The target is a DUF2007 domain-containing protein from Hirschia baltica.

Target sequence: MIEILRTNDPVKLSYAMTLLTEAGCDPFQADQFTSSIEGSIGAIPRRILVPDDRVDAARLALKVLEENE

Starting nanobody (VHH), numbered sequentially along the chain: EVQLVESGGGLVQAGGSLRLFCAASGFTSDALLMAWLRQAPGKRREWVALILSSGAISYADSVKDRFTISRDNAKNTVSLQMNSLKPEDTAIYFCARAYRGMPLLWGQGTQVTVSS

Structure prediction before any mutation:
């Protein structure tokens, strides 16, 4: 599994998960449940991971996210 | 098993136009992402344009407003209309497609040469 995106922005995180799923990249959100042991930290960055063989497709799908307009 | 075949490349003068085509064989038409990339001599392969199954489209800044990606789902083809070509657009152009549960598939490439 390779990290493809890290963000604190929940809107960006949600949109990225949708794009990666649509492109068949089998994305996985890491760290979404880590606060249960160390207490709640409301600003823990979220990471999206993809299988190693989906990285190229994932980077392409995320180009839609990088569009400024 | 699945093959991507690019066509439409060639030699063109600056300011000219070309239309590239990418066809897939061996699969039904359920590609999740279709893209064009290019590799110029001595440079890394770079993204040019893409289209998702949802219809979302994105272009690299260097080709925006000059290139247009199109998809024909019935014919299982994707095309790239390239207008106002510049010598900087000289490259091998590759079609790429993403299918569910598979690594990104690549075509063999088609040469585009833009002379000044």
């Amino acid at each position: 599994m390779i990290e493809i995106l890290r963000t604190n922005d929940p809107v960006k995180l949600s949109y990225a998960m949708t794009l990666l799923t649509e492109a068949g990249c089998d994305p996985f959100q890491a760290d979404q449940f880590t606060s249960s042991i160390e207490g709640s930290i409301g600003a823990i960055p979220r990471r999206i991971l993809v299988p190693d063989d989906r990285v190229d497709a994932a980077r392409l799908a995320l180009k839609v996210l990088e569009e400024n307009e | 098993e699945v093959q991507l075949v690019e066509s439409g490349g060639g030699l063109v003068q600056a300011g000219g136009s070309l239309r590239l085509f990418c066809a897939a064989s061996g699969f039904t038409s359920d590609a999740l992402l279709m893209a064009w990339l290019r590799q110029a001599p001595g440079k890394r392969r770079e993204w040019v344009a893409l289209i998702l199954s949802s219809g979302a489209i994105s272009y690299a800044d260097s080709v925006k407003d000059r290139f247009t990606i199109s998809r024909d789902n019935a014919k299982n083809t994707v095309s790239l209309q390239m207008n106002s070509l510049k010598p900087e657009d000289t490259a091998i152009y590759f079609c790429a497609r993403a299918y569910r549960g598979m690594p990104l598939l690549w075509g063999q490439g088609t040469q585009v040469t833009v002379s000044s």

All structures and binding outcomes described here come from calculation, and none has been measured.

## Trial 1: L32→E, L50→F, S58→R

Combining L32→E in CDR1 with L50→F and S58→R in CDR2 sharply reduces predicted binding relative to the starting design. Originally, L32 rests against target A23, L50 against target L60 and K63, and S58 against target V64. The variant cannot be placed reliably on the target. Added charge and bulk may suit these largely nonpolar contacts poorly, but no single mutation can be blamed.

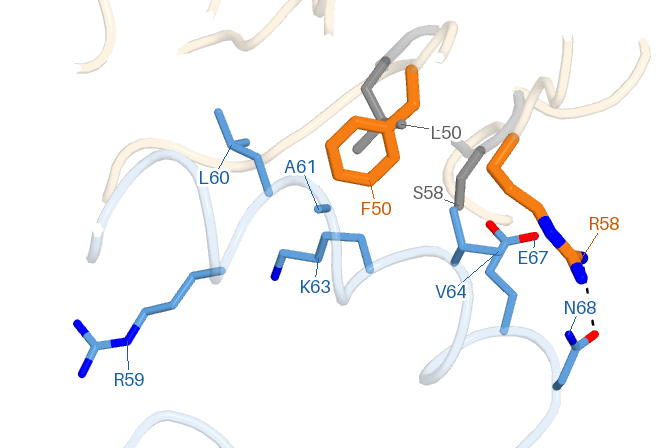
L50→F and S58→R near target L60, K63 and V64, with old side chains in gray, new ones in orange and target residues in blue. Each close-up shows one of several predicted models, with close polar atoms joined by dashes; the text counts only contacts that most of the models share.

## Trial 2: L50→F, A56→G

The CDR2 pair L50→F and A56→G is strongly disfavored by the calculation. Binder L50 lies against target L60 and K63, whereas A56 only grazes target V64. Again no dependable binding mode emerges. Phenylalanine, shared with the previous trial, may crowd the target helix, although glycine could also loosen the loop.

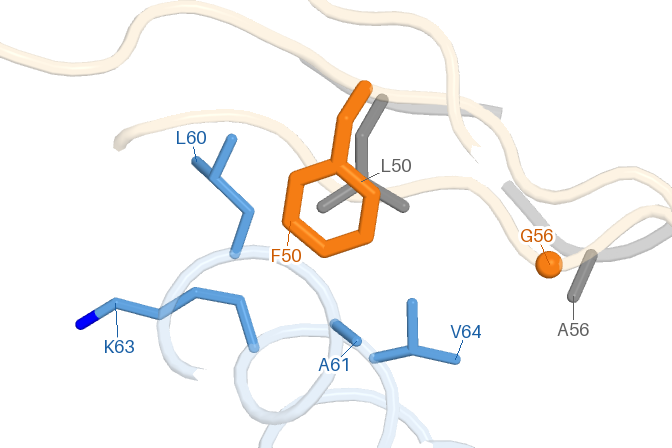
L50→F and A56→G beside target L60, A61, K63 and V64.

## Trial 3: L32→M, S53→K

With L32→M in CDR1 and S53→K in CDR2, predicted binding is essentially unchanged, and the starting design remains the current lead. Methionine keeps the contact with target A23 and adds target E22, which binder L52 loses. S53 skims that glutamate, but lysine finds no lasting partner despite its complementary charge.

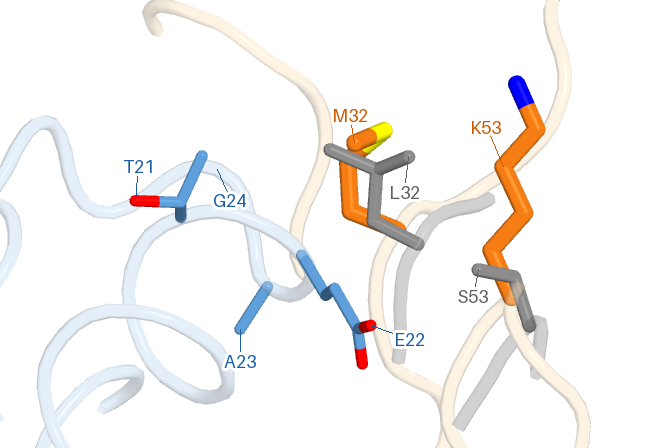
L32→M and S53→K near target E22 and A23.

## Trial 4: L33→F, L52→I, S53→G

A variant carrying L33→F in CDR1 with L52→I and S53→G in CDR2 underperforms in silico. F33 retains leucine's contacts with target A23, L60 and A61, I52 adds target A23 and A61 to E22, and G53 has no stable partner. However, binder L50 and L104 lose target L60, and S54 loses its backbone hydrogen bond to target E22. The larger ring may displace its neighbors, though its effect is not isolated.

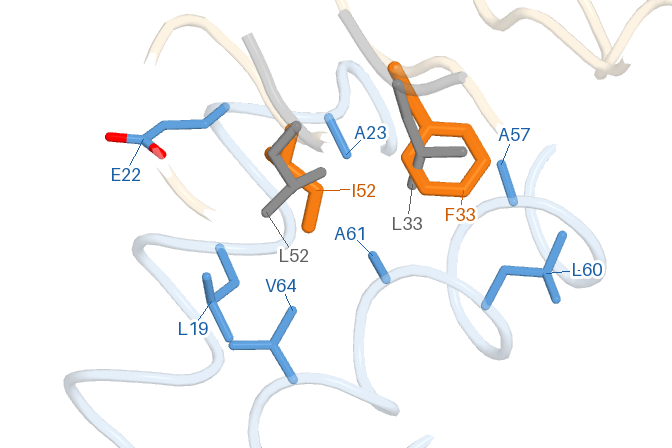
L33→F and L52→I among target E22, A23, L60 and A61.

## Trial 5: L33→P

L33→P alone greatly reduces predicted binding. Leucine bridges two target helices through A23, L60 and A61, while the proline variant has no well-defined placement. Proline is shorter and constrains the backbone, so it plausibly removes this bridge and distorts CDR1.

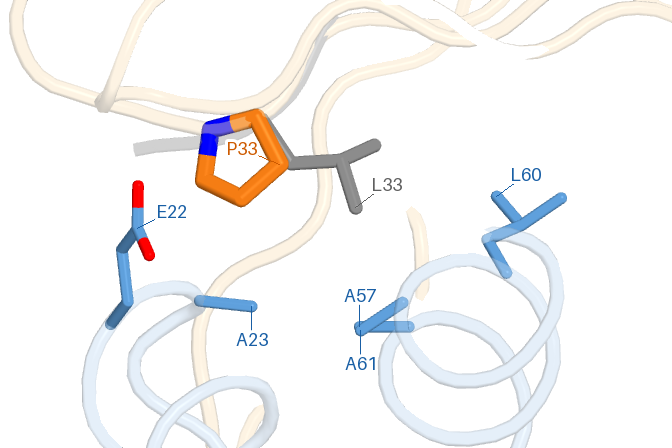
L33→P overlaid on the earlier design's pose, near target A23, L60 and A61.

## Trial 6: S58→A

The CDR2 mutation S58→A is favored by the calculation and enters the current lead. Serine contacts only target V64, whereas alanine also meets target K63 and E67, although framework W47 loses target L60. Removing the hydroxyl probably lets this position settle against valine and the nonpolar stems of the charged side chains.

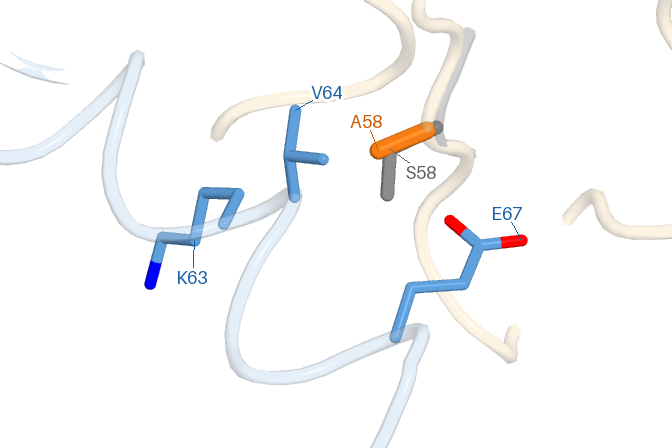
S58→A beside target K63, V64 and E67.

## Trial 7: P103→F

In CDR3, P103→F underperforms the current lead in silico. Both residues contact only target D53, so the aromatic ring gains no new partner. The contacts do not explain the decline, though proline may help shape the loop.

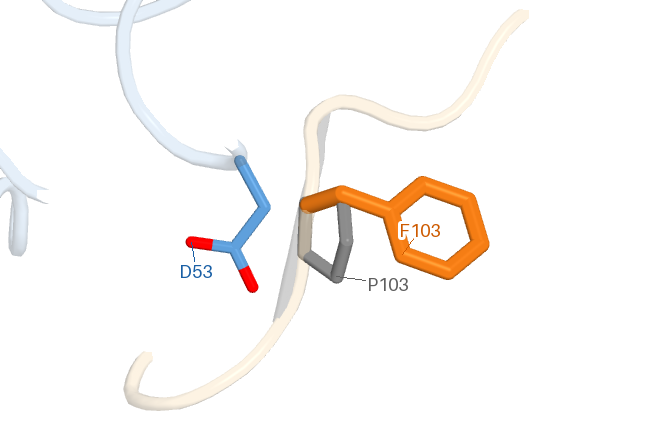
P103→F next to target D53.

## Trial 8: L33→D, L50→I, L104→A

Predicted binding falls steeply with L33→D, L50→I and L104→A, one mutation in each CDR. All three leucines touch target L60, with L104 also covering target D56 and A57. The variant yields no trustworthy complex. Introducing a charge while reshaping and trimming the nearby side chains probably disrupts this hydrophobic cluster.

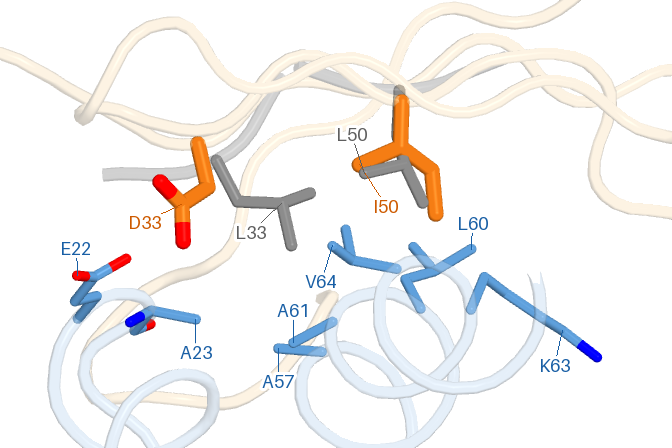
L33→D and L50→I overlaid on the earlier design's pose, near target A23, L60 and K63.

## Trial 9: L33→V, S53→Q

The calculation disfavors L33→V paired with S53→Q. The shorter valine keeps target A23 but loses L60 and A61, and Q53 makes no persistent contact. Binder A35 and L52 pick up target L60 and A61, respectively, while S54 loses a hydrogen bond to target E22. The new packing apparently does not offset the losses.

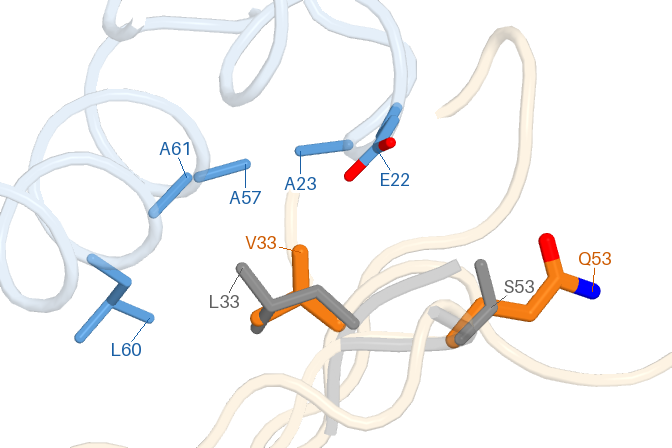
L33→V and S53→Q near target E22, A23, L60 and A61.

## Trial 10: S53→R, A56→L, I57→P

Together, the CDR2 mutations S53→R, A56→L and I57→P reduce predicted binding. R53 forms no lasting pair with target E22. A56 sits against target V64, but the larger leucine only brushes target Y15, V64 and N68, and binder position 57 stays marginal to target E67. Binder S54 also loses a hydrogen bond to target E22, and A58 loses target K63, suggesting a disturbed loop.

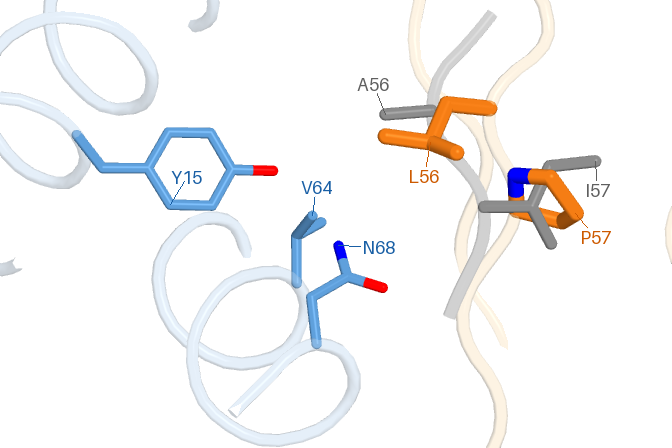
A56→L and I57→P near target Y15, V64 and N68.

## Trial 11: S53→Q, A56→T, R97→I

S53→Q and A56→T in CDR2, with R97→I in CDR3, outperform the current lead in silico, and all three are carried forward. Position 53 still grazes target E22, position 56 still meets target V64, and neither residue at 97 engages the target consistently. Binder A58 loses target K63. These contacts do not account for the gain, which cannot be assigned to any one mutation.

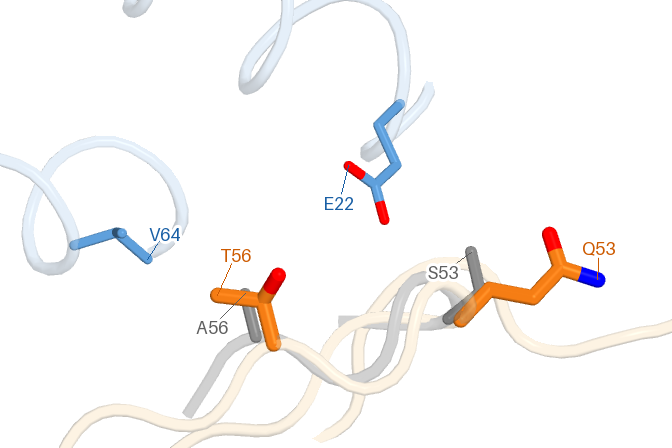
A56→T and S53→Q with target E22 and V64.

## Trial 12: L33→V

On its own, L33→V is disfavored by the calculation. Valine again holds target A23 while giving up L60 and A61. Binder P103 also loses target D53, and L104 loses target A57. With one carbon fewer than leucine, valine appears too short to span both helices in this binding orientation.

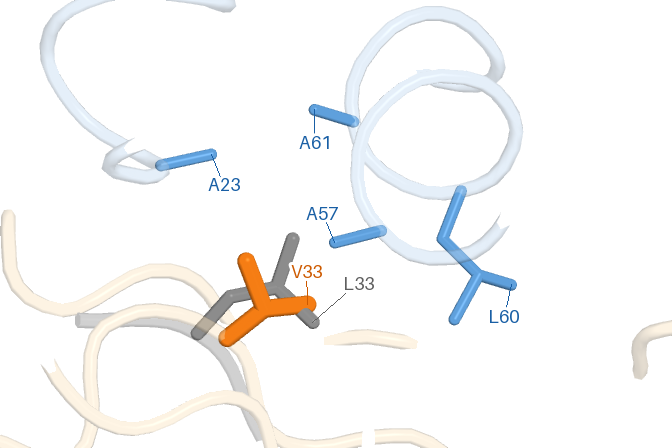
L33→V among target A23, A57, L60 and A61.

## Trial 13: L33→V, L52→F, L104→I

The combination of L33→V, L52→F and L104→I underperforms by a wide margin in silico. V33 retains only target A23, while I104 keeps target D56, A57 and L60. F52 extends beyond target E22 to L19, A61 and V64, but binder S54 loses its backbone hydrogen bond to target E22, and P103 loses target D53. The ring may win its contacts at the expense of the surrounding fit.

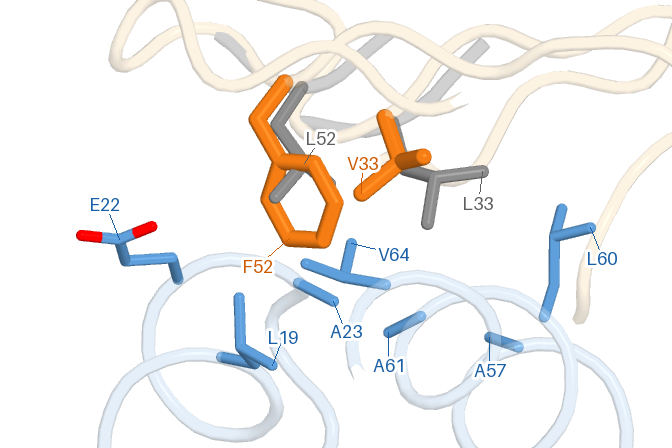
L52→F and L33→V near target L19, E22, A23, A61 and V64.

## Trial 14: L33→V, L104→I

Pairing L33→V with L104→I improves predicted binding, and both join the current lead. The nanobody shifts on the target. V33 trades target A23 for A57 while keeping L60 and A61, and I104 releases target A57 while keeping D56 and L60. Binder L32 also moves from target A23 to A57, and L37 and L50 leave target L60. In the framework, E46 gains target N68, and W47 hydrogen-bonds to the backbone of target K63.

Only L104→I separates this variant from trial 12, so isoleucine helps in the presence of V33, perhaps by permitting the new orientation. Comparison with trial 13 likewise isolates L52→F as strongly disfavored in this background.

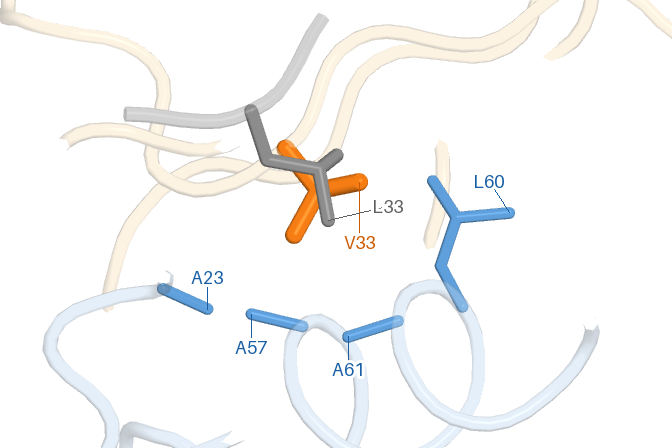
L33→V beside target A23, A57, L60 and A61.

## Trial 15: A35→R, T56→H

A35→R in CDR1 with T56→H in CDR2 is heavily disfavored by the calculation. In the current lead, A35 lies against target L60 and T56 hydrogen-bonds to target E22. The variant has no reliable docked arrangement. Arginine is probably too large and polar for the space beside L60, and histidine may not reproduce threonine's hydrogen bond. Either could be responsible.

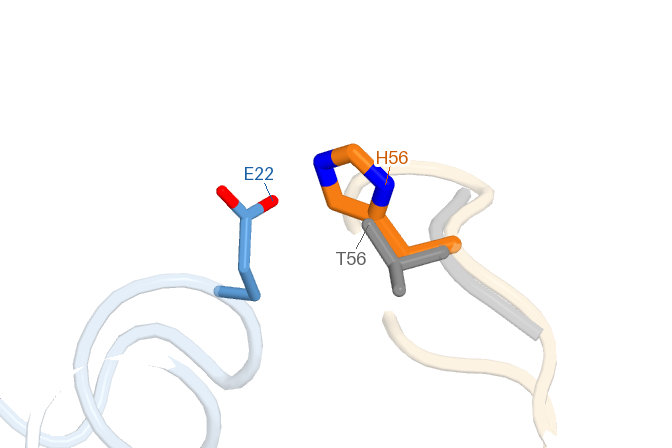
T56→H overlaid on the earlier design's pose, next to target E22.

## Trial 16: S54→R, A96→E, A98→V

Predicted binding is reduced by S54→R in CDR2 together with A96→E and A98→V in CDR3. Arginine preserves the backbone-to-backbone hydrogen bond with target E22 but lacks serine's other bonds to it. A96 rests on target L60, which glutamate scarcely reaches. V98 adds target D56 and L60 to A57, while I104 loses target L60. Target A61 passes from binder V33 to L52, and Q53 gains a backbone bond with target E22. Losing the hydroxyl and placing a charge near leucine may outweigh these gains.

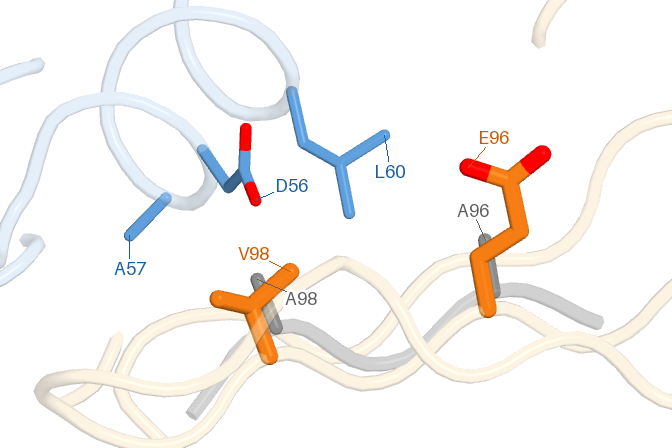
A98→V and A96→E near target D56, A57 and L60.

## Final design and target preferences

The best design comes from trial 14 and carries L33→V, S53→Q, A56→T, S58→A, R97→I and L104→I. It far outperforms the starting design in silico, and its interface is predicted with confidence.

Final sequence: EVQLVESGGGLVQAGGSLRLFCAASGFTSDALVMAWLRQAPGKRREWVALILQSGTIAYADSVKDRFTISRDNAKNTVSLQMNSLKPEDTAIYFCAIAYRGMPILWGQGTQVTVSS

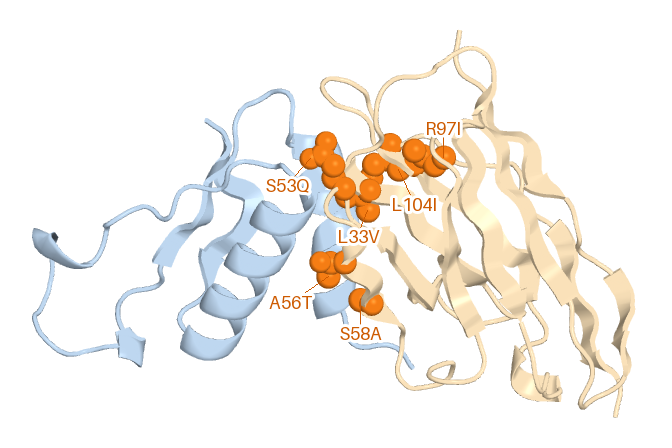
The final complex, with the target in pale blue, the binder in pale orange and side chains that differ from the start as orange spheres.

The predictions favor compact nonpolar side chains against the target helix bearing A57, L60 and A61, supplied by binder L32, V33, A35, A96, A98 and I104. Positions 33 and 104 are best chosen together, since valine at 33 is favored only alongside isoleucine at 104. Farther along the target, binder L37, E46, W47 and L50 cover K63, V64 and N68. Alanine is preferred to serine at binder position 58, as tested before the shift.

Target E22 is served by small hydroxyl side chains at binder positions 54 and 56, with L52 covering target L19, E22 and A23. Target D53 takes a salt bridge from binder R100 and a backbone hydrogen bond from G101, although R100 also approaches the like-charged target R54 and neither binder position is varied.

The calculations argue against proline at binder position 33 and phenylalanine at 52 or 103. Less certainly, because these mutations come in combinations, they disfavor phenylalanine at 50, charges near target L60 at 33, 35 or 96, and loss of the hydroxyls that bond to target E22. Extra contacts from a larger side chain tend to bring no predicted benefit when neighboring packing or hydrogen bonds are lost.